# Side-chain replacements in a minibinder against a glutaredoxin domain

The target was a glutaredoxin domain-containing protein from Bacillaceae.

Target sequence: MSKVVVYVSEVNEPSKKVIELLNEYKITFEMKNVTVDKTYLQELQTKGIYGTPATEIDGEFILGYQKNKLKYALGLDDVSHYSSLFDGFNS

Starting binder sequence: MKKEIIKILKEAFKIYVKARIIYIKNGASKDDIDDLTELYRAYLNQIKYFFLSNPGVSEEEYIKQLRKFLEKFRKEVEEAIEFIKNQ

The predicted pose of the binder on its target:
């Protein structure tokens, strides 16, 4: 199970979409609100990251709501399902 | 210099547009193209956040940081293009 941390600064559409995606797939995550606690802001900035949402998955950061990149990093890619429908075997 | 800032922002936009064309030519899905747009928006948001967090830095320091963001954005777009081509 990947360790997932999401840094947010305020309720905004990209941050909302990241949270909705993680909840949809039942991903356990920690949320860090940089507006409430500036220590979280400093954590991001020491890593060269100046914006939110920023999603850390096993130490790698994804900026903004990149839906497919997030799904891929979490192992939630649907492409293999599509291949199974056409093939019926592992080809 | 305001002129240099505009240059950097124009270069970022050119990187995004060229990448979008490559995505379309390689049959990228709508969701993949939306990811690319979100990466570009995230780059612009980093610039906004840096300015808001550092109001006292010199124009020279702002430009240095913008160039760092631009190069990071360029590398991330290059990696994203390679991923799309290899799907």
């Amino acid at each position: 199970m990947s360790k997932v941390v999401v840094y947010v600064s305020e309720v905004n559409e990209p941050s909302k979409k990241v949270i909705e995606l993680l909840n949809e797939y039942k991903i356990t995550f920690e949320m860090k609100n940089v507006t409430v606690d500036k220590t979280y802001l400093q954590e991001l900035q020491t890593k060269g990251i100046y914006g939110t949402p920023a999603t850390e998955i096993d130490g790698e950061f994804i900026l903004g709501y990149q839906k497919n990149k997030l799904k891929y990093a979490l192992g939630l890619d649907d492409v293999s399902h599509y291949s199974s429908l056409f093939d019926g075997f592992n080809s | 210099m305001k002129k240099e800032i505009i240059k950097i922002l124009k270069e970022a936009f050119k990187i995004y547009v060229k990448a979008r064309i490559i995505y379309i030519k390689n049959g990228a899905s709508k969701d993949d193209i939306d990811d690319l747009t979100e990466l570009y928006r995230a780059y612009l948001n980093q610039i906004k956040y840096f300015f808001l967090s550092n109001p006292g830095v010199s124009e020279e320091e702002y430009i240095k940081q913008l160039r760092k963001f631009l190069e990071k954005f360029r590398k991330e777009v290059e990696e994203a293009i390679e991923f799309i081509k290899n799907q």

All structures and all shifts in binding described here were computed, and none was checked by experiment.

## The surface around target Tyr50 and Leu63

The first candidate combined the binder replacements Ala42Leu and Phe69Tyr, and came out far behind the starting design in the prediction. Binder Ala42, in helix 2, had rested against target Leu63, and binder Phe69, in helix 3, against target Tyr50. Extra bulk or a new hydroxyl may have fitted poorly, but the complex could not be modelled reliably enough to tell.

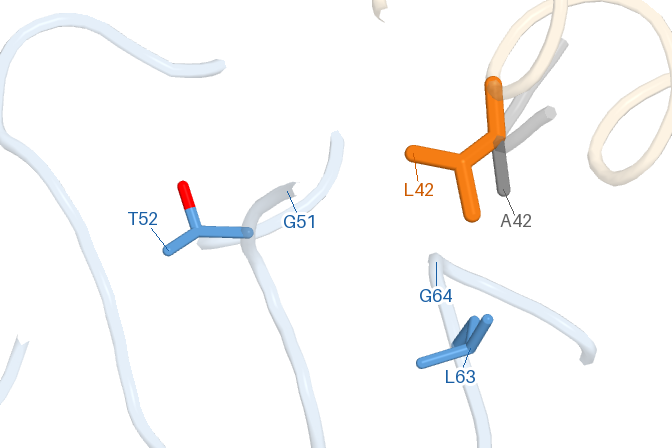
Ala42Leu near target Gly51, Thr52, Leu63 and Gly64, with the old side chain gray, the new one orange and target residues blue. In every panel, a dashed line is a polar contact in that particular model; the text counts only contacts that most of the models share.

Phe13Val with Tyr49Gly gave a better predicted binder, which became the running best. Binder position 13, in helix 1, had no lasting target contact with either side chain. In helix 2, Tyr49 had lain against target Tyr50 and Gly51, whereas glycine only grazed that tyrosine. Meanwhile, binder Gln46 gained hydrogen bonds to the backbone of target Gly48 and Gly51, plus contact with target Ile49. Removing the ring plausibly let the glutamine settle against this target loop.

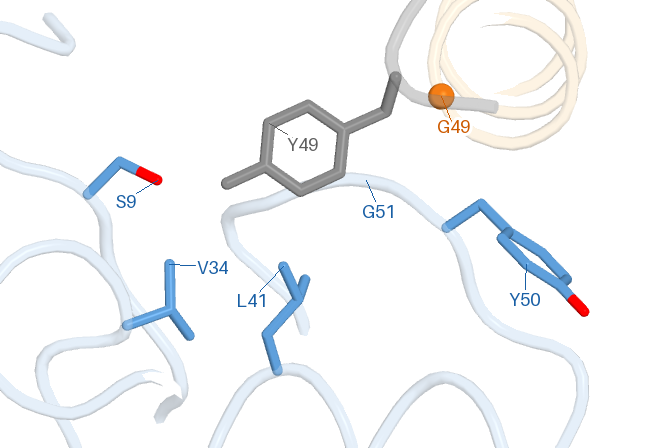
Tyr49Gly with target Ser9, Val34, Leu41, Tyr50 and Gly51.

Leu39Phe and Phe69Asn together were predicted to be very damaging. Binder position 39 met target Gln66 as before, but the small, polar Asn69 no longer reached target Tyr50. Binder Gln46 also lost its bond to target Gly51 and its contact with target Leu63, and binder Phe83 left target Tyr72, suggesting a disturbance across the interface.

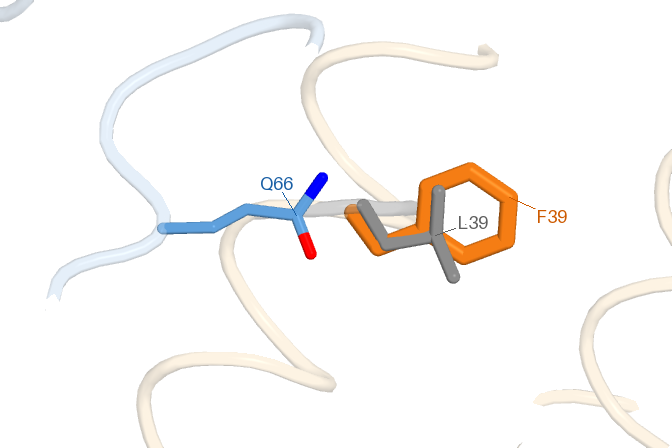
Leu39Phe beside target Gln66.

## Helix 3 and the margins of the interface

The candidate carrying Glu76Arg and Gln87Glu fell behind in the prediction. Neither original binder residue had a consistent target contact in the running best. Arg76, in helix 3, now leaned on target Leu63, and the terminal Glu87 brushed target His81. These added contacts did not explain the decline.

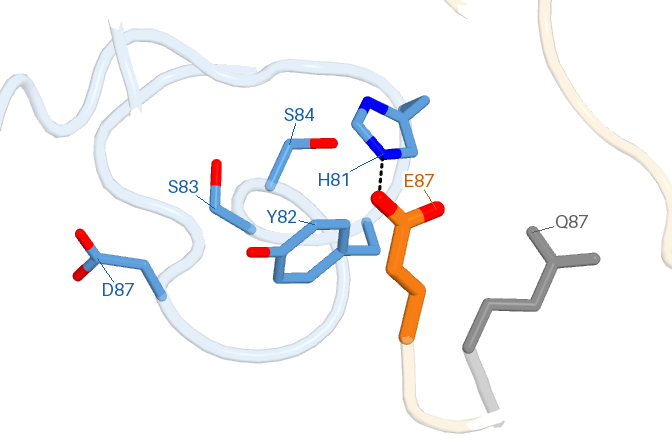
Gln87Glu near target His81, Tyr82, Ser83, Ser84 and Asp87.

Asn26Ala, Phe51Lys and Lys68Ile came out ahead in the prediction and were all carried forward. They sat in binder helices 1, 2 and 3, respectively, and none engaged the target persistently before or after. An effect on the binder's own fold was conceivable, since alanine favors helices more than asparagine does, but the contacts offered no explanation.

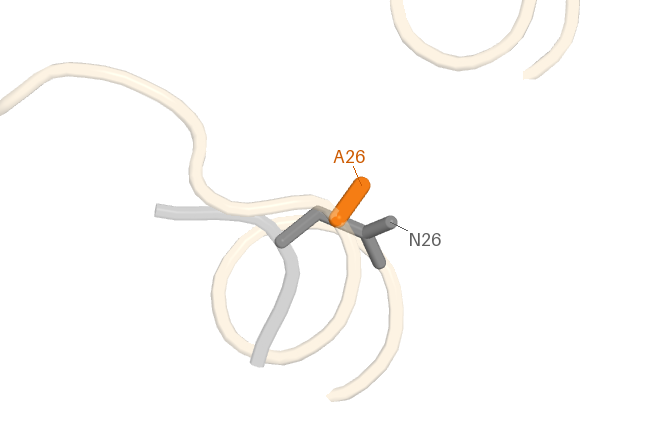
Asn26Ala, with no target residue near enough to draw.

Asn45Glu with Lys72Ala was predicted to be tolerated, without advantage, so the running best stayed. Binder position 45 traded faint contact with target Tyr50 and Thr52 for faint contact with target Tyr50 and Gly51. Alanine at binder position 72 gave up the lysine's glancing approach to target Lys47 and Gly48. Such marginal contacts apparently mattered little.

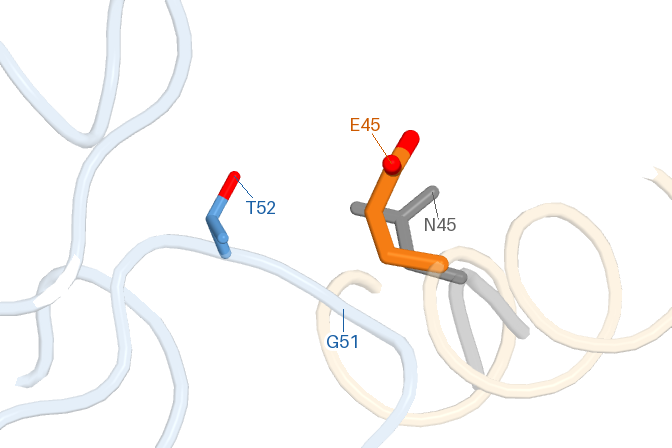
Asn45Glu beside target Gly51 and Thr52.

## Helix 2 and the surrounding scaffold

Pairing Asp32Tyr with Gly49Glu produced a much poorer predicted binder. The new tyrosine lay against target Asn68 without the hydrogen bond that the aspartate had made. Binder Glu49 contacted target Tyr50 and Gly51, as the starting tyrosine had, and binder Gln46 lost exactly the interactions it had gained when glycine arrived. Two chemically different side chains at binder position 49 thus went with a less engaged glutamine, suggesting that free space there was valuable.

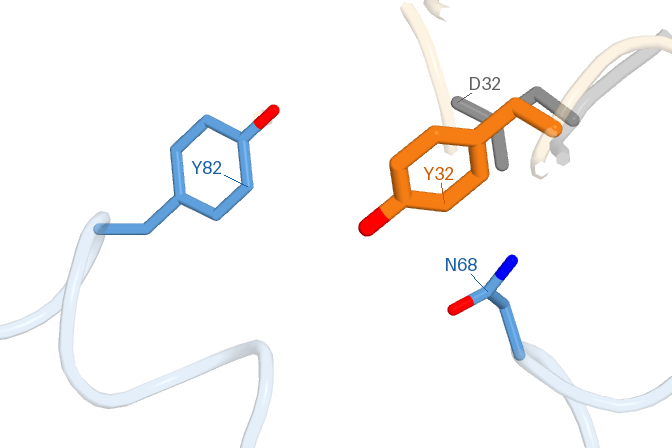
Asp32Tyr near target Asn68 and Tyr82.

The prediction put Ala42Gly with Glu76Tyr far behind the running best. Without its methyl group, binder position 42 hardly reached target Leu63. Binder Tyr76 did meet that leucine, in place of the glutamate's slight contact with target Lys69. Glycine may have left a gap and loosened helix 2, although its effect could not be separated from the loss of the acid.

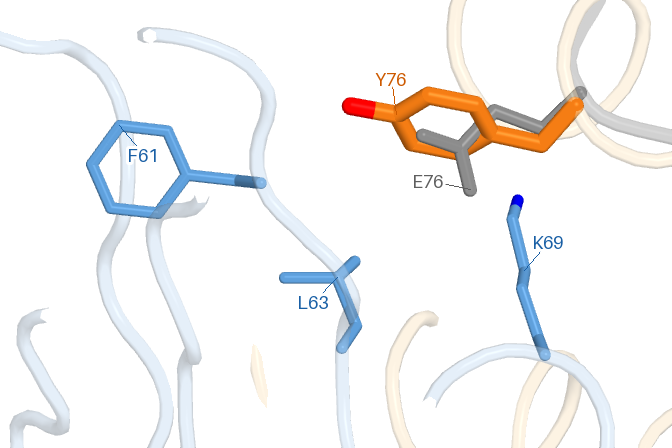
Glu76Tyr with target Phe61, Leu63 and Lys69.

Lys2Ser and Ala12Met were predicted to be advantageous as a pair, and both joined the running best. Neither position, in the binder's opening loop and helix 1 respectively, held a regular target contact in either form. Elsewhere, binder Tyr43 came to rest against target Leu63. A subtle repacking of the helices might have been responsible.

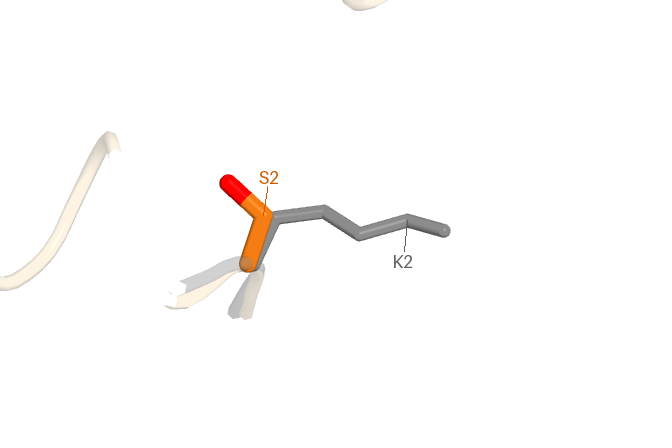
Lys2Ser, with no target residue within drawing distance.

With Gln46Met and Phe69Asn, the next candidate was a poorer predicted binder. Binder Gln46 had hydrogen-bonded to the backbone of target Gly48, Tyr50 and Gly51 while nestling against target Ile49 and Leu63. Methionine, similar in length but lacking the amide, simply lay against target Tyr50. Binder Asn69 again failed to reach that ring, so either replacement could have contributed.

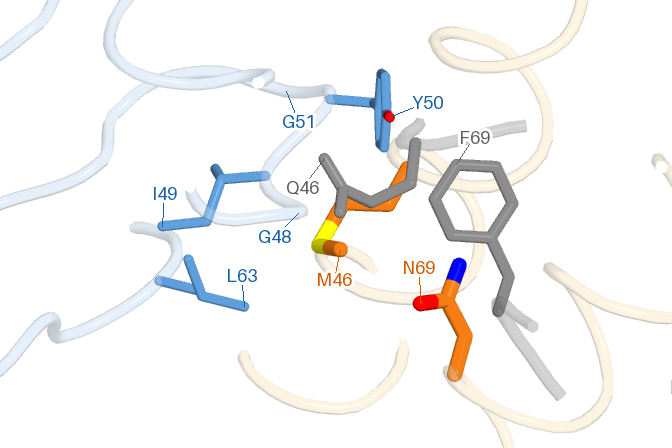
Gln46Met and Phe69Asn with target Gly48, Ile49, Tyr50, Gly51 and Leu63.

## Contacts around target Tyr65 to Lys69

Asp31Gln together with Asp35Gly was predicted to do severe damage. Binder Asp31 had formed a salt bridge with target Lys67, whereas the neutral glutamine touched and hydrogen-bonded to target Asn68. Binder Asp35 had fitted against target Gln66 and Asn68 and bonded to the backbone of target Lys67, Asn68 and Lys69; glycine merely skimmed target Gln66. A carboxylate is well suited to accepting hydrogen bonds from the exposed backbone NH groups at the start of a helix, so an anchor had probably been removed.

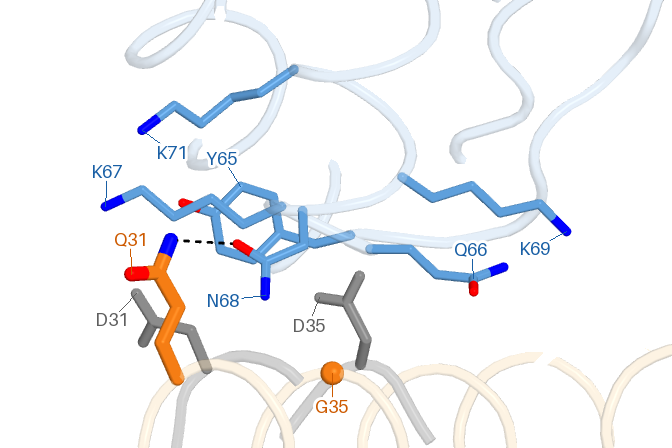
Asp35Gly and Asp31Gln near target Tyr65 through Lys69 and Lys71.

Glu38Ala plus Asn45Arg came out about level in the prediction and was not kept. Binder Glu38 had lain along target Tyr65, while alanine made only slight contact with target Tyr65 and Gln66. The long Arg45 reached the backbone of target Thr52 with a hydrogen bond that the asparagine had lacked. A loss and a gain may have cancelled, or both may have been minor.

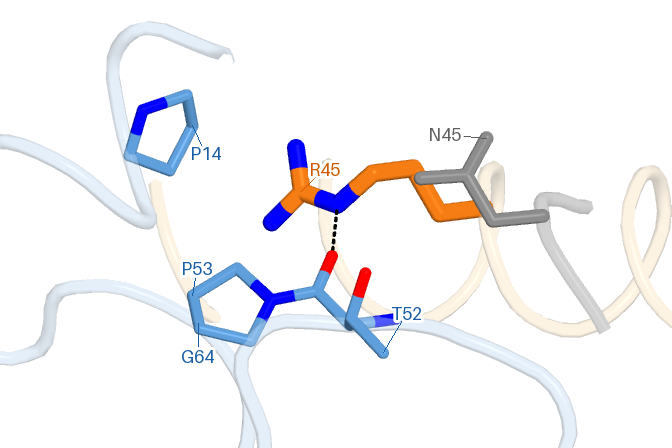
Asn45Arg with target Pro14, Thr52, Pro53 and Gly64.

Phe50Arg and Glu76Arg made a far poorer predicted binder. Binder position 50 still met target Tyr50, though now with a charged chain instead of an aromatic ring. Binder Glu76 had by this stage formed a salt bridge with target Lys69; its replacement paired with target Asp87 and bonded to the backbone of target Phe86. Binder Asp31 lost its salt bridge, and binder Gln46 its hold on target Ile49 and Gly51. The new contacts seemed to come at the expense of more useful ones.

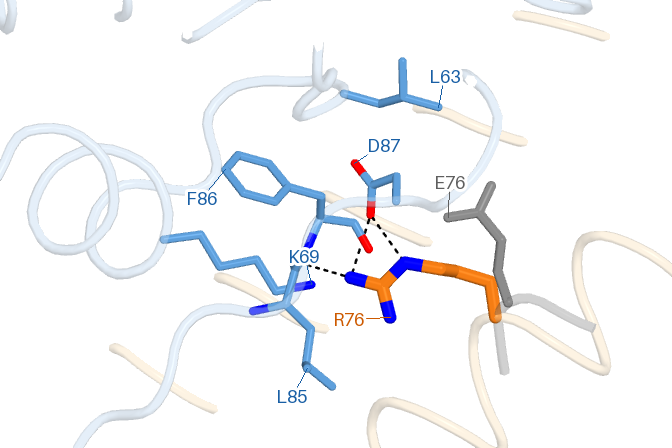
Glu76Arg among target Leu63, Lys69, Leu85, Phe86 and Asp87.

## The middle of the binding face

Leu39His combined with Phe69Trp trailed the running best by a wide margin in the prediction. The more polar histidine kept little of the leucine's contact with target Gln66. Tryptophan stayed against target Tyr50, which gained contact with binder Gln46 and Ser53. However, binder Tyr43 parted from target Leu63, and binder Glu76 from target Lys69. The larger ring may have shifted how the binder sat.

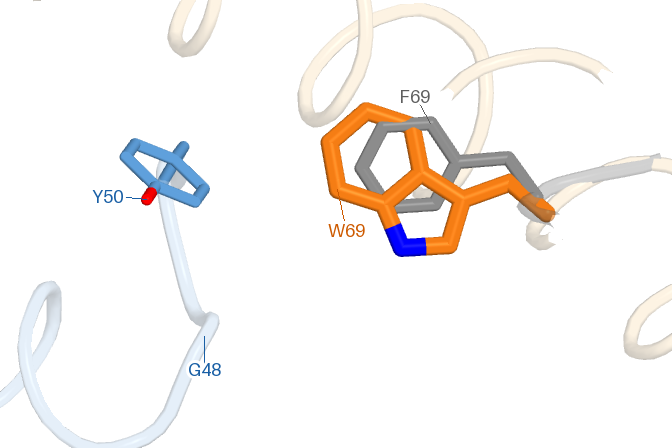
Phe69Trp near target Gly48 and Tyr50, with the old binder overlaid on the new pose.

Glu38Arg with Gln46Leu was predicted to be damaging. The arginine preserved contact with target Tyr65, and binder Asp35 added contact with target Lys67. Leucine fitted among target Ile49, Tyr50 and Leu63, but its side chain could not bond to the loop's backbone as glutamine's had. As with methionine, filling the space appeared to be no substitute for the amide, although the charge reversal at binder position 38 may also have counted.

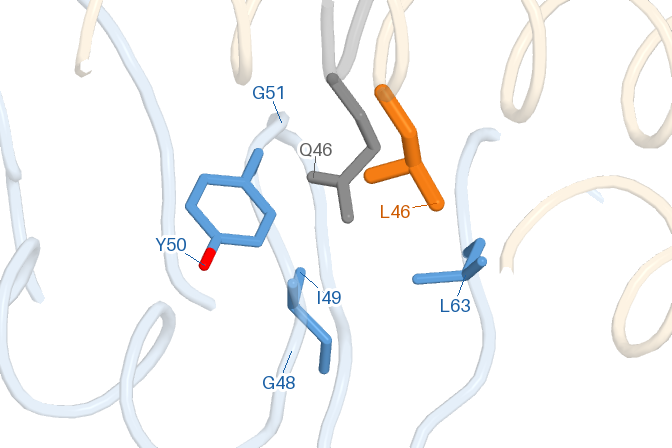
Gln46Leu with target Gly48, Ile49, Tyr50, Gly51 and Leu63.

## The start of the target helix at Lys67

A candidate bearing Asp32Leu and Asp35Asn came out behind in the prediction. Leucine touched target Asn68 but gave up the hydrogen bond to it. Asparagine, nearly identical to aspartate in shape, retained the bonds to the backbone of target Lys67, Asn68 and Lys69 and added one to target Gln66, which binder Glu38 now also contacted. Binder Asp31, however, lost its salt bridge to target Lys67. Removing negative charge beside these target lysines may have been costly even with the shape preserved.

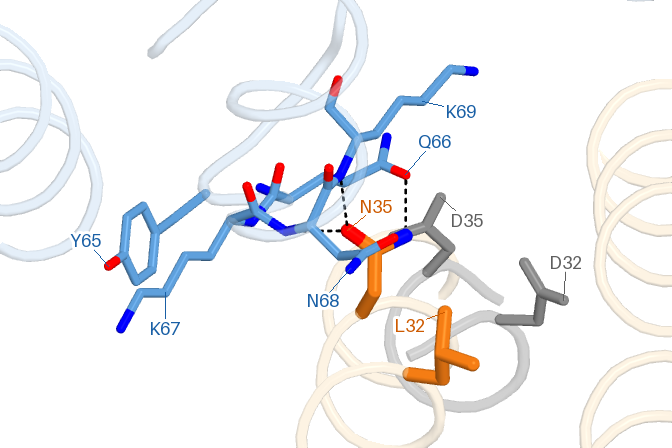
Asp35Asn and Asp32Leu beside target Tyr65 through Lys69.

Predicted binding fell sharply with Asp31Ser and Asp35Glu. Serine lost the link to target Lys67. Glutamate kept the charge and bonded to the backbone of target Lys67 and Asn68 and to the latter's side chain, but missed the backbone of target Lys69. Binder Glu76, Glu79 and Phe83 found new partners in target Gln66, Lys69 and Asn68, respectively, while binder Glu38 left target Tyr65. The longer acid may have pushed the binder into a less favorable seat.

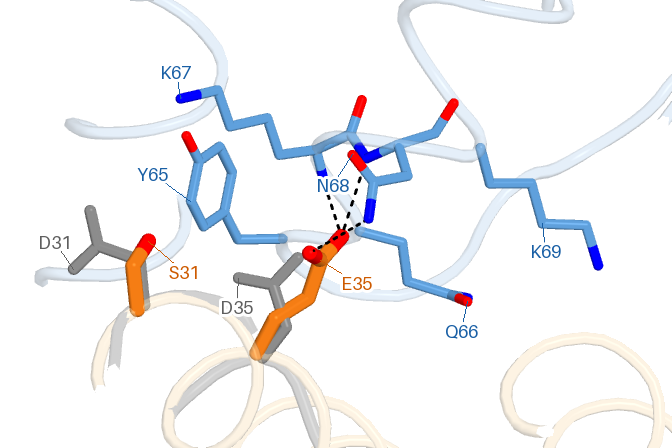
Asp35Glu and Asp31Ser near target Tyr65 through Lys69, with the old binder overlaid on the new pose.

Asp35Ile, Tyr43Arg and Phe50His together yielded a much poorer predicted binder. The original residues had engaged the start of the target helix, target Leu63 and target Tyr50, respectively. No dependable arrangement of the complex emerged, so the new contacts were unknown. Isoleucine's side chain cannot accept hydrogen bonds, and the other replacements made packing sites more polar, so each was a plausible cause.

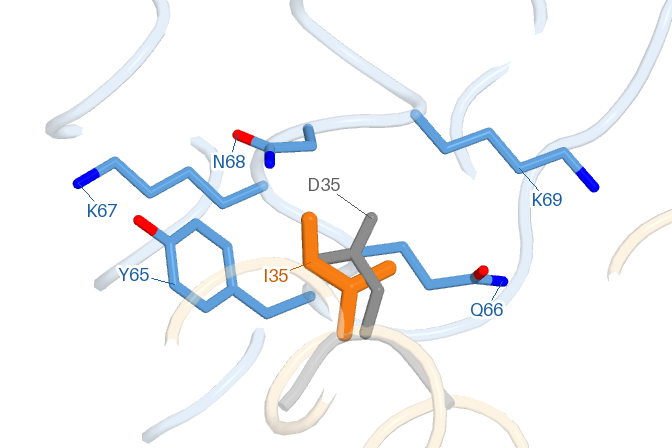
Asp35Ile near target Tyr65 through Lys69, with the variant overlaid on the earlier design's pose.

## The interface as a whole

The best design overall carried Lys2Ser, Ala12Met, Phe13Val, Asn26Ala, Tyr49Gly, Phe51Lys and Lys68Ile. It came out far ahead of the starting design in the prediction, with a confidently modelled interface. Of the replaced positions, only 49 had directly engaged the target, so the gains were probably largely indirect.

Final binder sequence: MSKEIIKILKEMVKIYVKARIIYIKAGASKDDIDDLTELYRAYLNQIKGFKLSNPGVSEEEYIKQLRIFLEKFRKEVEEAIEFIKNQ

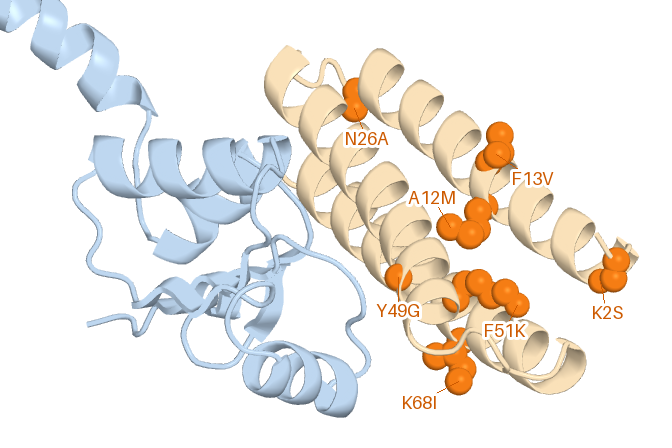
The whole final complex, with the target pale blue, the binder pale orange and side chains that differ from the start as orange spheres.

Because replacements always came in groups, the preferences at single positions remained inferences. The predictions favored a binder helix that gripped exposed target backbone with polar side chains: a short acid, Asp35, at target Lys67 to Lys69, and an amide, Gln46, at the target loop from Gly48 to Gly51, with binder Gly49 leaving room. They also favored acids at binder positions 31, 32 and 76, facing target Lys67, Asn68 and Lys69, respectively.

Around these anchors, the favored design set Phe50 and Phe69 against target Tyr50, the small Ala42 and aromatic Tyr43 against target Leu63, and Leu39 against target Gln66. Binder Phe83 met target Tyr72 and binder Ser53 hydrogen-bonded to target Gln45, though neither was varied. Binder positions 38, 45 and 72 appeared more permissive. The predictions argued against refilling binder position 49, making 46 hydrophobic, resizing 42, exchanging the phenylalanines at 50 and 69, or lengthening Asp35 and removing the acids around it, even when new contacts appeared in return.